Researcher: How can a binder grip a site that combines hydrophobic patches, charged side chains and a strand whose backbone offers hydrogen bonds? That is the problem posed by this YCII-related domain-containing protein.

The target sequence is: MQYMMVIYETAEAHAKQKDPARAGAYWGGWGAYVEAIRASGIMLEGHGLLPPETATTLRITDGRREVQDGPFADTKERLAGYFVIEVPDLDTALDWAARCPAAAEGAVELRPVMPPVQEPGGAA

The starting minibinder, of 85 residues, is: NDLVIRVGDVPVKIGPRPSPEAEEAWRRAEEILERLLAAESDEERARLLAEFFELQDVIVEDALRRQRERREALQAAGGTWSPAF

Predicted structure:
Amino acid sequence: MQYMMVIYETAEAHAKQKDPARAGAYWGGWGAYVEAIRASGIMLEGHGLLPPETATTLRITDGRREVQDGPFADTKERLAGYFVIEVPDLDTALDWAARCPAAAEGAVELRPVMPPVQEPGGAA
Amino acid sequence: NDLVIRVGDVPVKIGPRPSPEAEEAWRRAEEILERLLAAESDEERARLLAEFFELQDVIVEDALRRQRERREALQAAGGTWSPAF
Repeated sequence: MQYMMVIYETAEAHAKQKDPARAGAYWGGWGAYVEAIRASGIMLEGHGLLPPETATTLRITDGRREVQDGPFADTKERLAGYFVIEVPDLDTALDWAARCPAAAEGAVELRPVMPPVQEPGGAA
Repeated sequence: NDLVIRVGDVPVKIGPRPSPEAEEAWRRAEEILERLLAAESDEERARLLAEFFELQDVIVEDALRRQRERREALQAAGGTWSPAF
């Protein structure tokens, strides 16, 4: 079963990353987590993202292109990155999400990846 | 790959390419991130993080500058692009 782990951070968690008194331990925890998830072989992909101020949002309204600086969702908990994982079940996915530093400092959303619309042998 | 979009009949190049300075900062930031993950002391982590965030600021400033330039180019061509809320 494939799950997307969506990583959300609060502004407070983001500030902790830049605070010299706390940043070392916070990044030490992320290093251990990334190493563990890679070593388990479950990670299909993952990326950290630049701050949401660098986002660009496109919308088509009445046939017209509208472009907006910033993310689509302007919330207190902001998209910071993601993983895609292959695990047997949701309980296993939750165990991995609970180990993520963001679980305590923001949130981790688990979303099942949609099954292929084609049978094996017909899709790349 | 550079992304090219059209505003009416006017092609507008929206490429993912940062400036050479931002490309170098990104490369160095990746190297520092690896060293950061391997660091064994909080003093070493703090030193590496200070450099990492300085490099990230270069990357972010370049991204925001390019975003503004593309917005201004699109507006001059008659398109609609709004600044951040």

Modeller: All the structures and binding effects here are computed, not measured. Each trial edits the incumbent, the best design so far, and is compared with it. Residues belong to the binder unless I assign them to the target.

Researcher: Should Leu74→Tyr be avoided?

Modeller: No, it boosts predicted binding and is carried forward. Leucine, in the second helix, only grazes the target's Arg65 and Val67, whereas tyrosine rests against both. The longer, flatter side chain probably reaches that strand more easily.

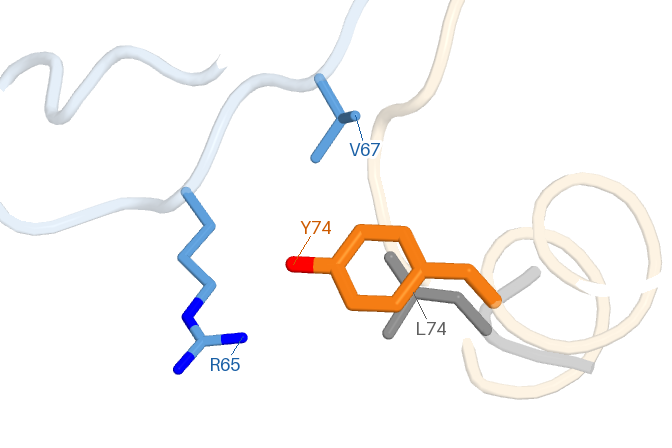
Leu74→Tyr is shown with the old side chain gray, the new one orange, and target Arg65 and Val67 blue. Only one of the repeated predictions is pictured each time, with dashes for its possible hydrogen bonds; the text counts only contacts that most of the models share.

Researcher: Will the target be bound less tightly after Leu64→Phe?

Modeller: Yes, less tightly in the prediction, so leucine stays. Both side chains lie against target Glu53 and Thr54. Although the first helix gains contacts, Gln67 loses its hydrogen bond to target Thr56, suggesting that the ring disturbs the fit nearby.

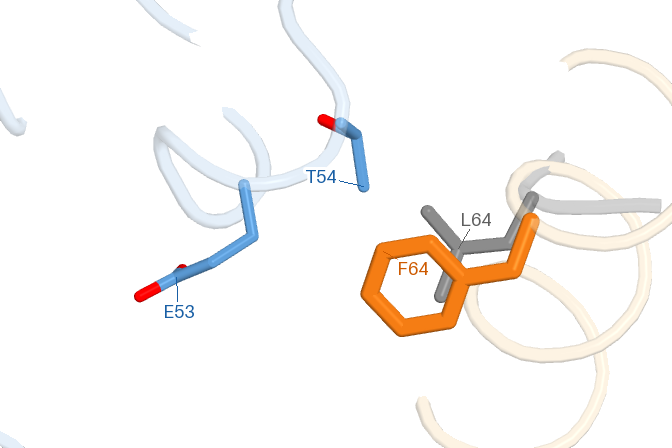
Leu64→Phe is shown beside target Glu53 and Thr54.

Researcher: Should I expect Gln56→Glu, Thr80→Asn and Phe85→Arg together to boost binding?

Modeller: Yes, a boost is predicted, and all three enter the incumbent. Position 56 still skims target Leu50 and Pro51, position 80 keeps its backbone hydrogen bond to target Val67, and the last residue largely withdraws from target Gln68. These contacts don't explain the gain, and no single edit can be credited.

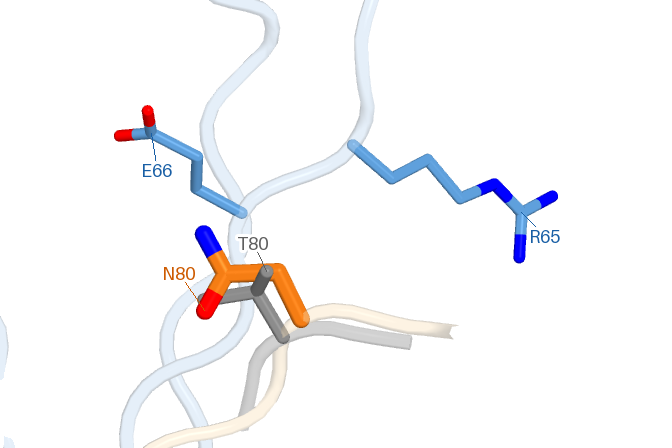
Thr80→Asn is shown beside target Arg65 and Glu66.

Researcher: Does combining Arg45→Asn, Glu56→Ser and Trp81→Ile weaken or strengthen the association?

Modeller: It greatly weakens the modelled association, so the incumbent stands. In the second helix, position 45 leaves target Trp27 and Gly28, while position 56 remains peripheral. In the third strand, isoleucine keeps tryptophan's contact with target Val67 but loses target Thr56 and the hydrogen bond to target Asp69. This trial alone cannot apportion the blame.

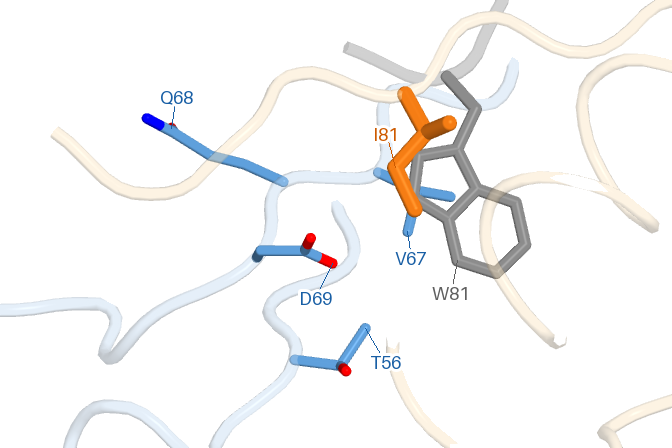
Trp81→Ile is shown with target Thr56, Val67, Gln68 and Asp69.

Researcher: With Phe53→Leu, Trp81→Arg and Pro83→Ser, would you call the result a stronger or weaker binder?

Modeller: Weaker, as computed, and none is kept. Position 53 loses target Gln17, and positions 81 and 83 lose all stable contact. The binder shifts, breaking the backbone hydrogen bonds from Asn80 and Ser82 to target Val67. That loosened strand pairing plausibly contributes.

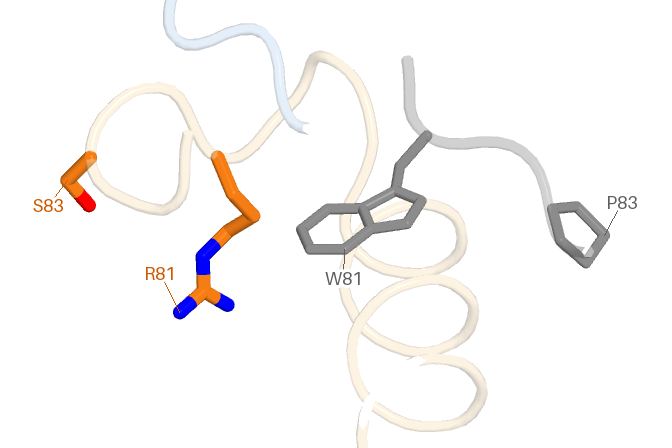
Trp81→Arg and Pro83→Ser are shown with the old binder overlaid on the new pose.

Researcher: Should Trp81→Ile alone be avoided?

Modeller: Yes, predicted binding drops sharply, so tryptophan stays. Isoleucine again touches only Val67 on the target. It lacks the indole's reach toward target Thr56 and its NH donor for target Asp69, and Pro83 also loses its backbone hydrogen bond to target Gln68. This spot appears to need a broad ring that can donate a hydrogen bond.

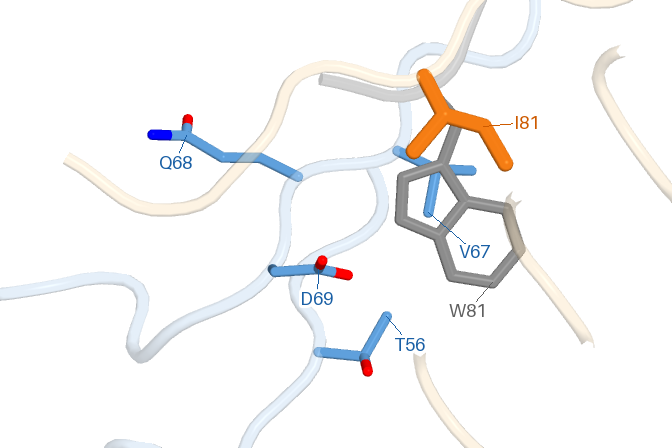
Trp81→Ile is shown with target Thr56, Val67, Gln68 and Asp69.

Researcher: Will the target be held less tightly after Arg45→Lys, Ala46→Leu and Arg85→Glu?

Modeller: Yes, a looser hold is predicted, and the set is dropped. Lys45 trades contact with target Trp27 and Gly28 for a salt bridge to target Glu35. Leu46 reaches target Trp27 while Leu36 loses it, and position 85 stays marginal. The new contacts may not repay the disrupted packing.

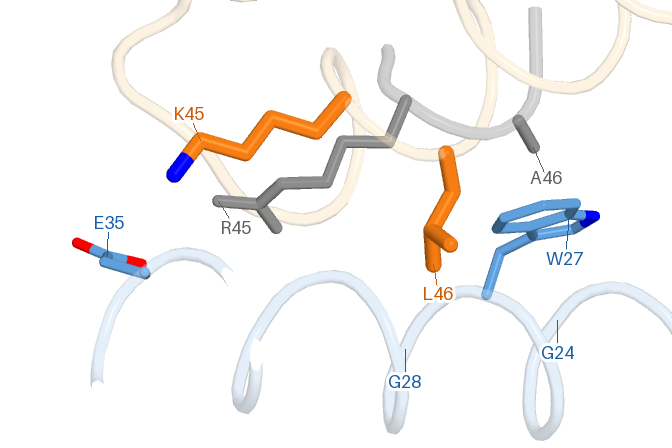
Arg45→Lys and Ala46→Leu are shown with target Gly24, Trp27, Gly28 and Glu35, the old binder overlaid on the new pose.

Researcher: Should I expect a boost from Ser82→Arg?

Modeller: No, expect essentially no change; serine stays. Arginine adds a hydrogen bond to target Gln68 and preserves the pairing with target Val67 and Asp69. That pairing uses backbone atoms, which may be why either side chain serves.

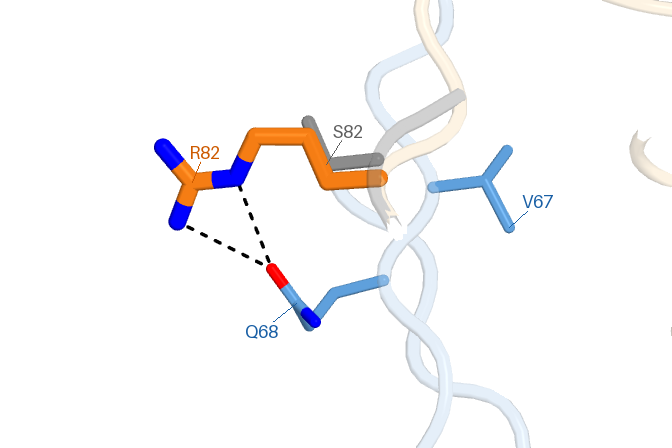
Ser82→Arg is shown beside target Val67 and Gln68.

Researcher: Does Ala46→Arg weaken or strengthen the association?

Modeller: It does neither in the prediction, so alanine remains. From the second helix, alanine brushes target Pro20, Ala23 and Gly24, and arginine brushes only the proline. Its flexible chain probably finds room without finding a partner.

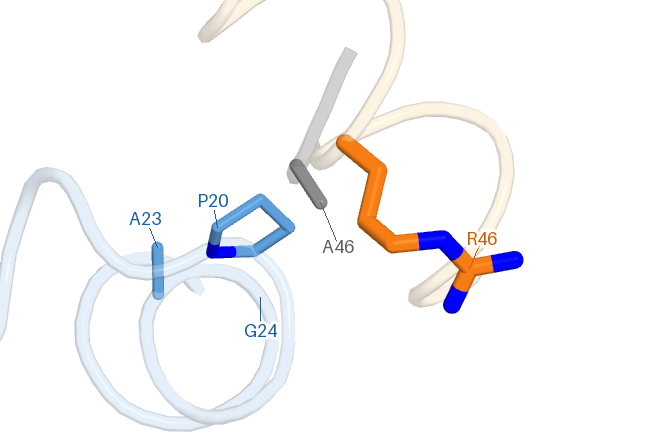
Ala46→Arg is shown with target Pro20, Ala23 and Gly24.

Researcher: Would Arg45→Leu make a stronger or weaker binder?

Modeller: Neither; computed binding is comparable, and arginine stays. Leucine settles against target Gly24 instead of target Trp27 and Gly28, while Leu37 picks up target Trp27 and Gly31. The gains and losses may cancel.

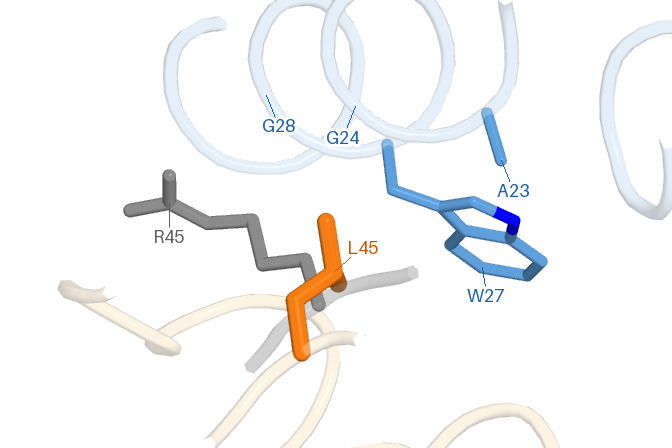
Arg45→Leu is shown with target Ala23, Gly24, Trp27 and Gly28.

Researcher: Should Leu36→Met be avoided?

Modeller: Not necessarily; it is predicted to be neutral, though it isn't adopted. Both side chains reach from the first helix to target Trp27, and either seems to give that ring a suitable nonpolar partner.

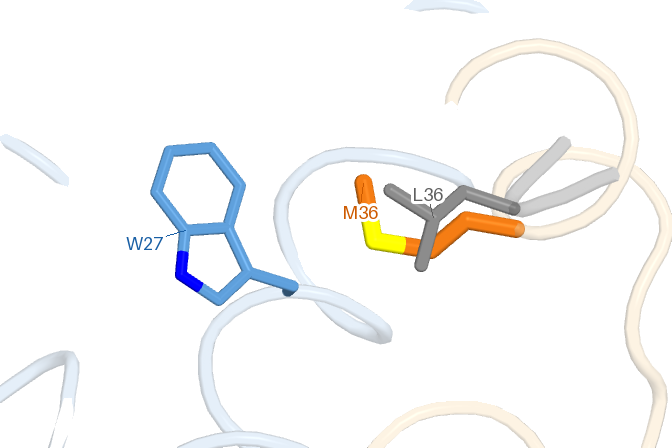
Leu36→Met is shown beside target Trp27.

Researcher: Will the target be bound less tightly after Ala46→Trp?

Modeller: Yes, modelled binding is weaker, so the incumbent holds. Tryptophan presses against target Pro20 and Ala23, which alanine hardly reaches. However, Asp42 loses target Gly24, and Arg45 loses target Trp27 and Gly28. Unlike flexible arginine, the rigid ring may wedge its neighbours away.

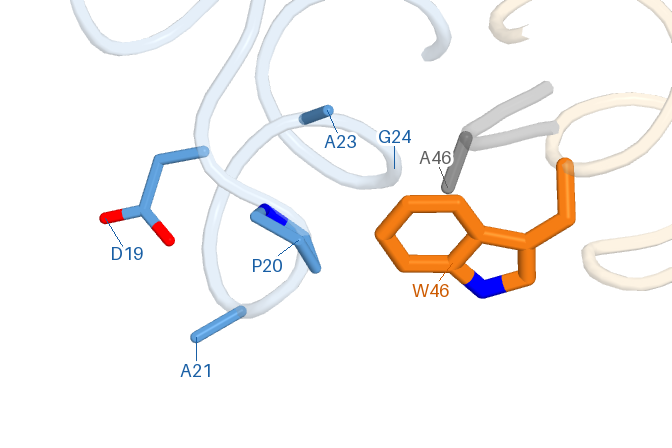
Ala46→Trp is shown with nearby target residues, including Pro20, Ala23 and Gly24.

Researcher: Should I expect Leu49→Ala to boost binding?

Modeller: Yes, a boost is expected, and alanine joins the incumbent. This second-helix position gives up close contact with target Ala23 and Trp27, but Leu37 gains target Trp27 and Trp30, and Glu34 forms a salt bridge with target Arg38. Less bulk may let the first helix settle better, although those contacts also appear in variants that don't improve.

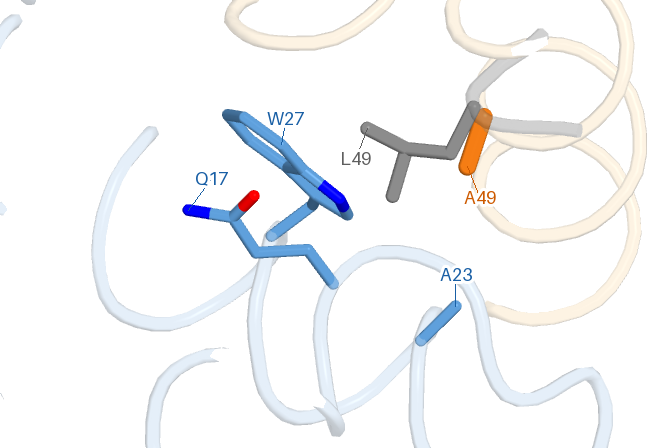
Leu49→Ala is shown with target Gln17, Ala23 and Trp27.

Researcher: Does Asp42→Glu weaken or strengthen the association?

Modeller: Neither, as modelled, and aspartate stays. Both acids sit against target Gly24, so the extra methylene keeps the charge and apparently adds nothing useful.

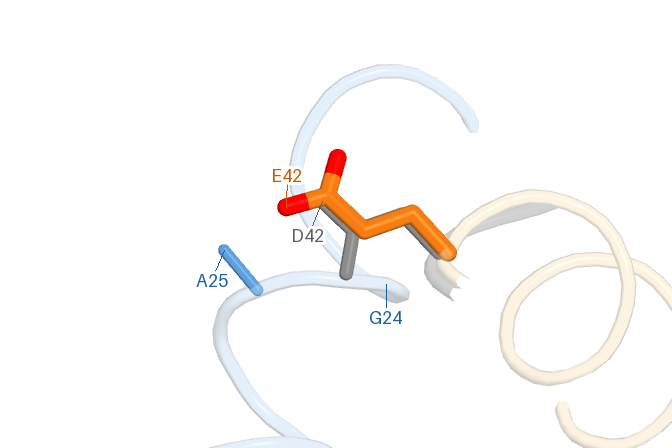
Asp42→Glu is shown beside target Gly24 and Ala25.

Researcher: If Val60→Ile were made, would the binder be stronger or weaker?

Modeller: It is predicted to be comparable, so valine remains. Either branched side chain in the second helix covers target Pro51 and Thr54, suggesting that valine is already large enough.

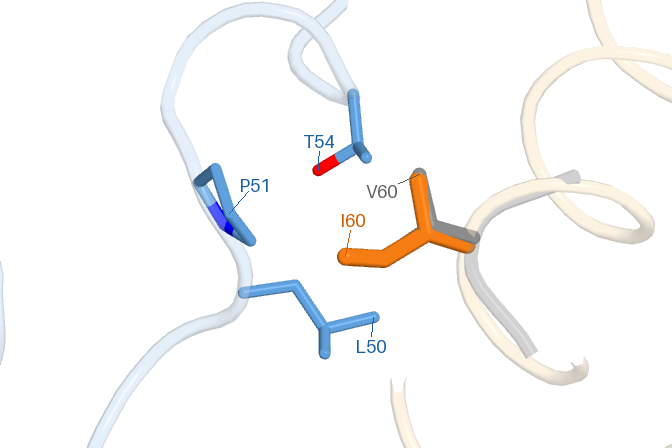
Val60→Ile is shown with target Leu50, Pro51 and Thr54.

Researcher: Should the combination of Val7→Asp, Leu36→Trp and Ala84→Arg be avoided?

Modeller: Yes, computed binding drops, and none is retained. Position 7 loses a faint contact with target Arg65. Trp36 spreads over target Trp27, Trp30 and Gly31, but Leu33 and Leu37 lose target Trp27. In the tail, Arg84 gains a salt bridge to target Asp74 while approaching the positive target Arg78. Crowding or repulsion could be responsible.

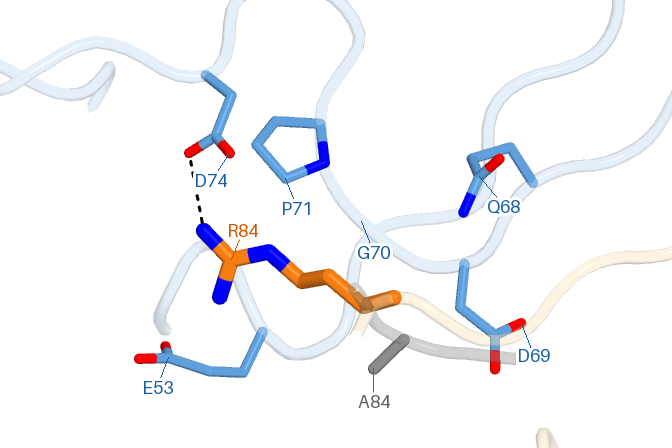
Ala84→Arg is shown with nearby target residues, including Asp69, Gly70 and Asp74.

Researcher: Will the target be held less tightly after Ala49→Leu, Phe53→Asp and Gln67→Arg?

Modeller: Yes, less tightly by prediction, so the incumbent is unchanged. Leu49 returns to target Ala23 and Trp27, undoing a favorable edit. Asp53 gives up the ring's packing against target Gln17, Lys18 and Trp27. Arg67 replaces hydrogen bonds to target Thr56 and Asp69 with packing and a salt bridge to the latter. Lost aromatic contact may matter, but the effects aren't separated.

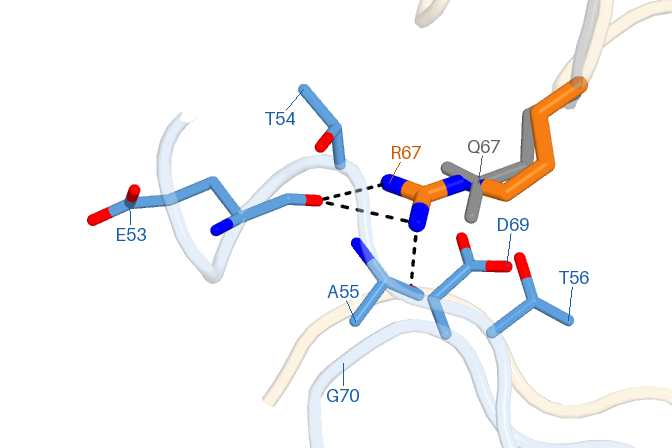
Gln67→Arg is shown with nearby target residues, including Glu53, Ala55, Thr56 and Asp69.

Researcher: Should I expect Arg6→Tyr to improve binding?

Modeller: No, expect about the same binding; arginine stays. Neither residue at this first-strand position makes lasting contact with the target, so the ring presumably has nothing to engage.

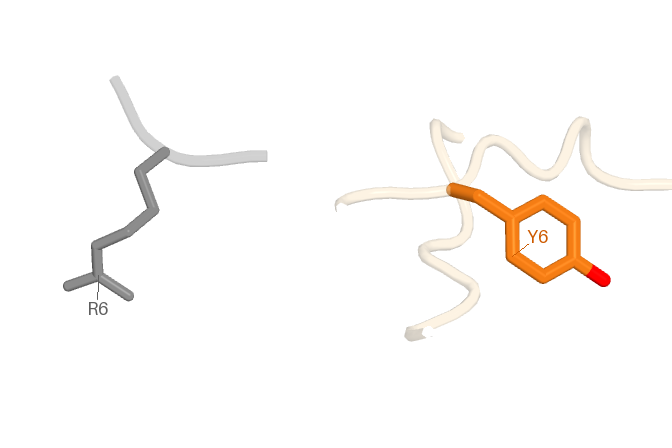
Arg6→Tyr is shown with the old binder overlaid on the new pose.

Researcher: Do Glu34→Arg, Leu36→Lys and Leu37→Ser together weaken or strengthen the association?

Modeller: They weaken the predicted association and are discarded. Reversing the charge at position 34 removes the salt bridge to target Arg38. Lys36 still touches target Trp27, but small, polar Ser37 abandons target Trp27, Trp30 and Gly31. The first helix seems to lose both charge pairing and hydrophobic cover, though no edit is isolated.

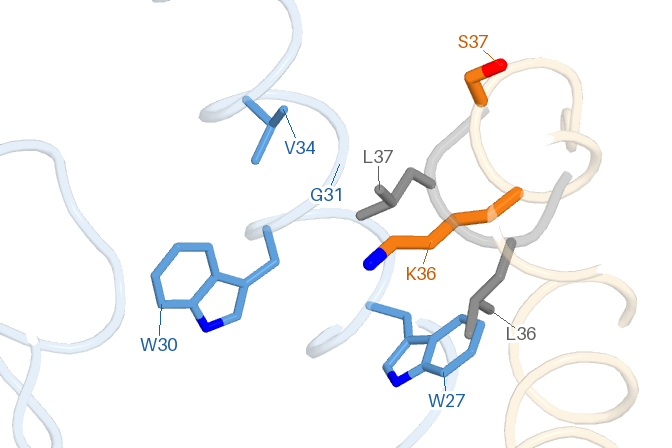
Leu37→Ser and Leu36→Lys are shown with target Trp27, Trp30, Gly31 and Val34.

Researcher: Which design is best overall?

Modeller: The one carrying Leu49→Ala, Gln56→Glu, Leu74→Tyr, Thr80→Asn and Phe85→Arg. It is predicted to bind far better than the start, with a confidently modelled interface.

Its sequence is: NDLVIRVGDVPVKIGPRPSPEAEEAWRRAEEILERLLAAESDEERARLAAEFFELEDVIVEDALRRQRERREAYQAAGGNWSPAR

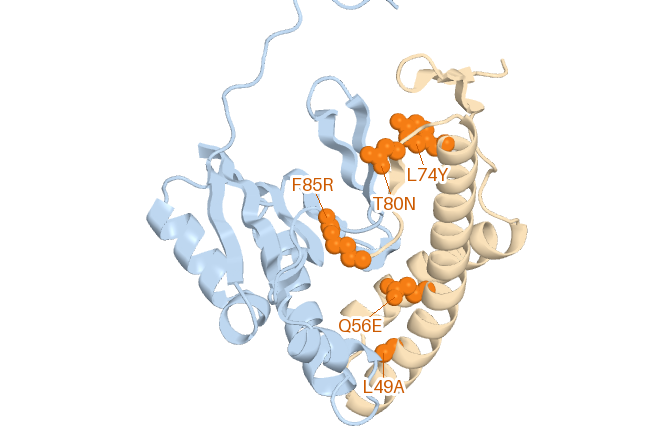
The final complex shows the target in pale blue and the binder in pale orange, with side chains that differ from the start as orange spheres.

Researcher: What does this target want from a binder?

Modeller: Along the target's strand, the predictions favor backbone pairing through positions 80 and 82, tyrosine at 74, and especially tryptophan at 81, which spans target Thr56 and Val67 and hydrogen-bonds to target Asp69. Polar Gln67 and positive Arg71 engage that same aspartate, while aliphatic residues at 59, 60 and 64 cover target Leu50, Pro51 and Thr54.

Around target Trp27, they favor medium-sized hydrophobic residues at 33, 36 and 37, phenylalanine at 53 and a small residue at 49, with an acid at 34 facing target Arg38. They argue against replacing Trp81, against bulky rings at 46 or 64 and, less certainly because the edits come in groups, against making positions 37 and 53 polar.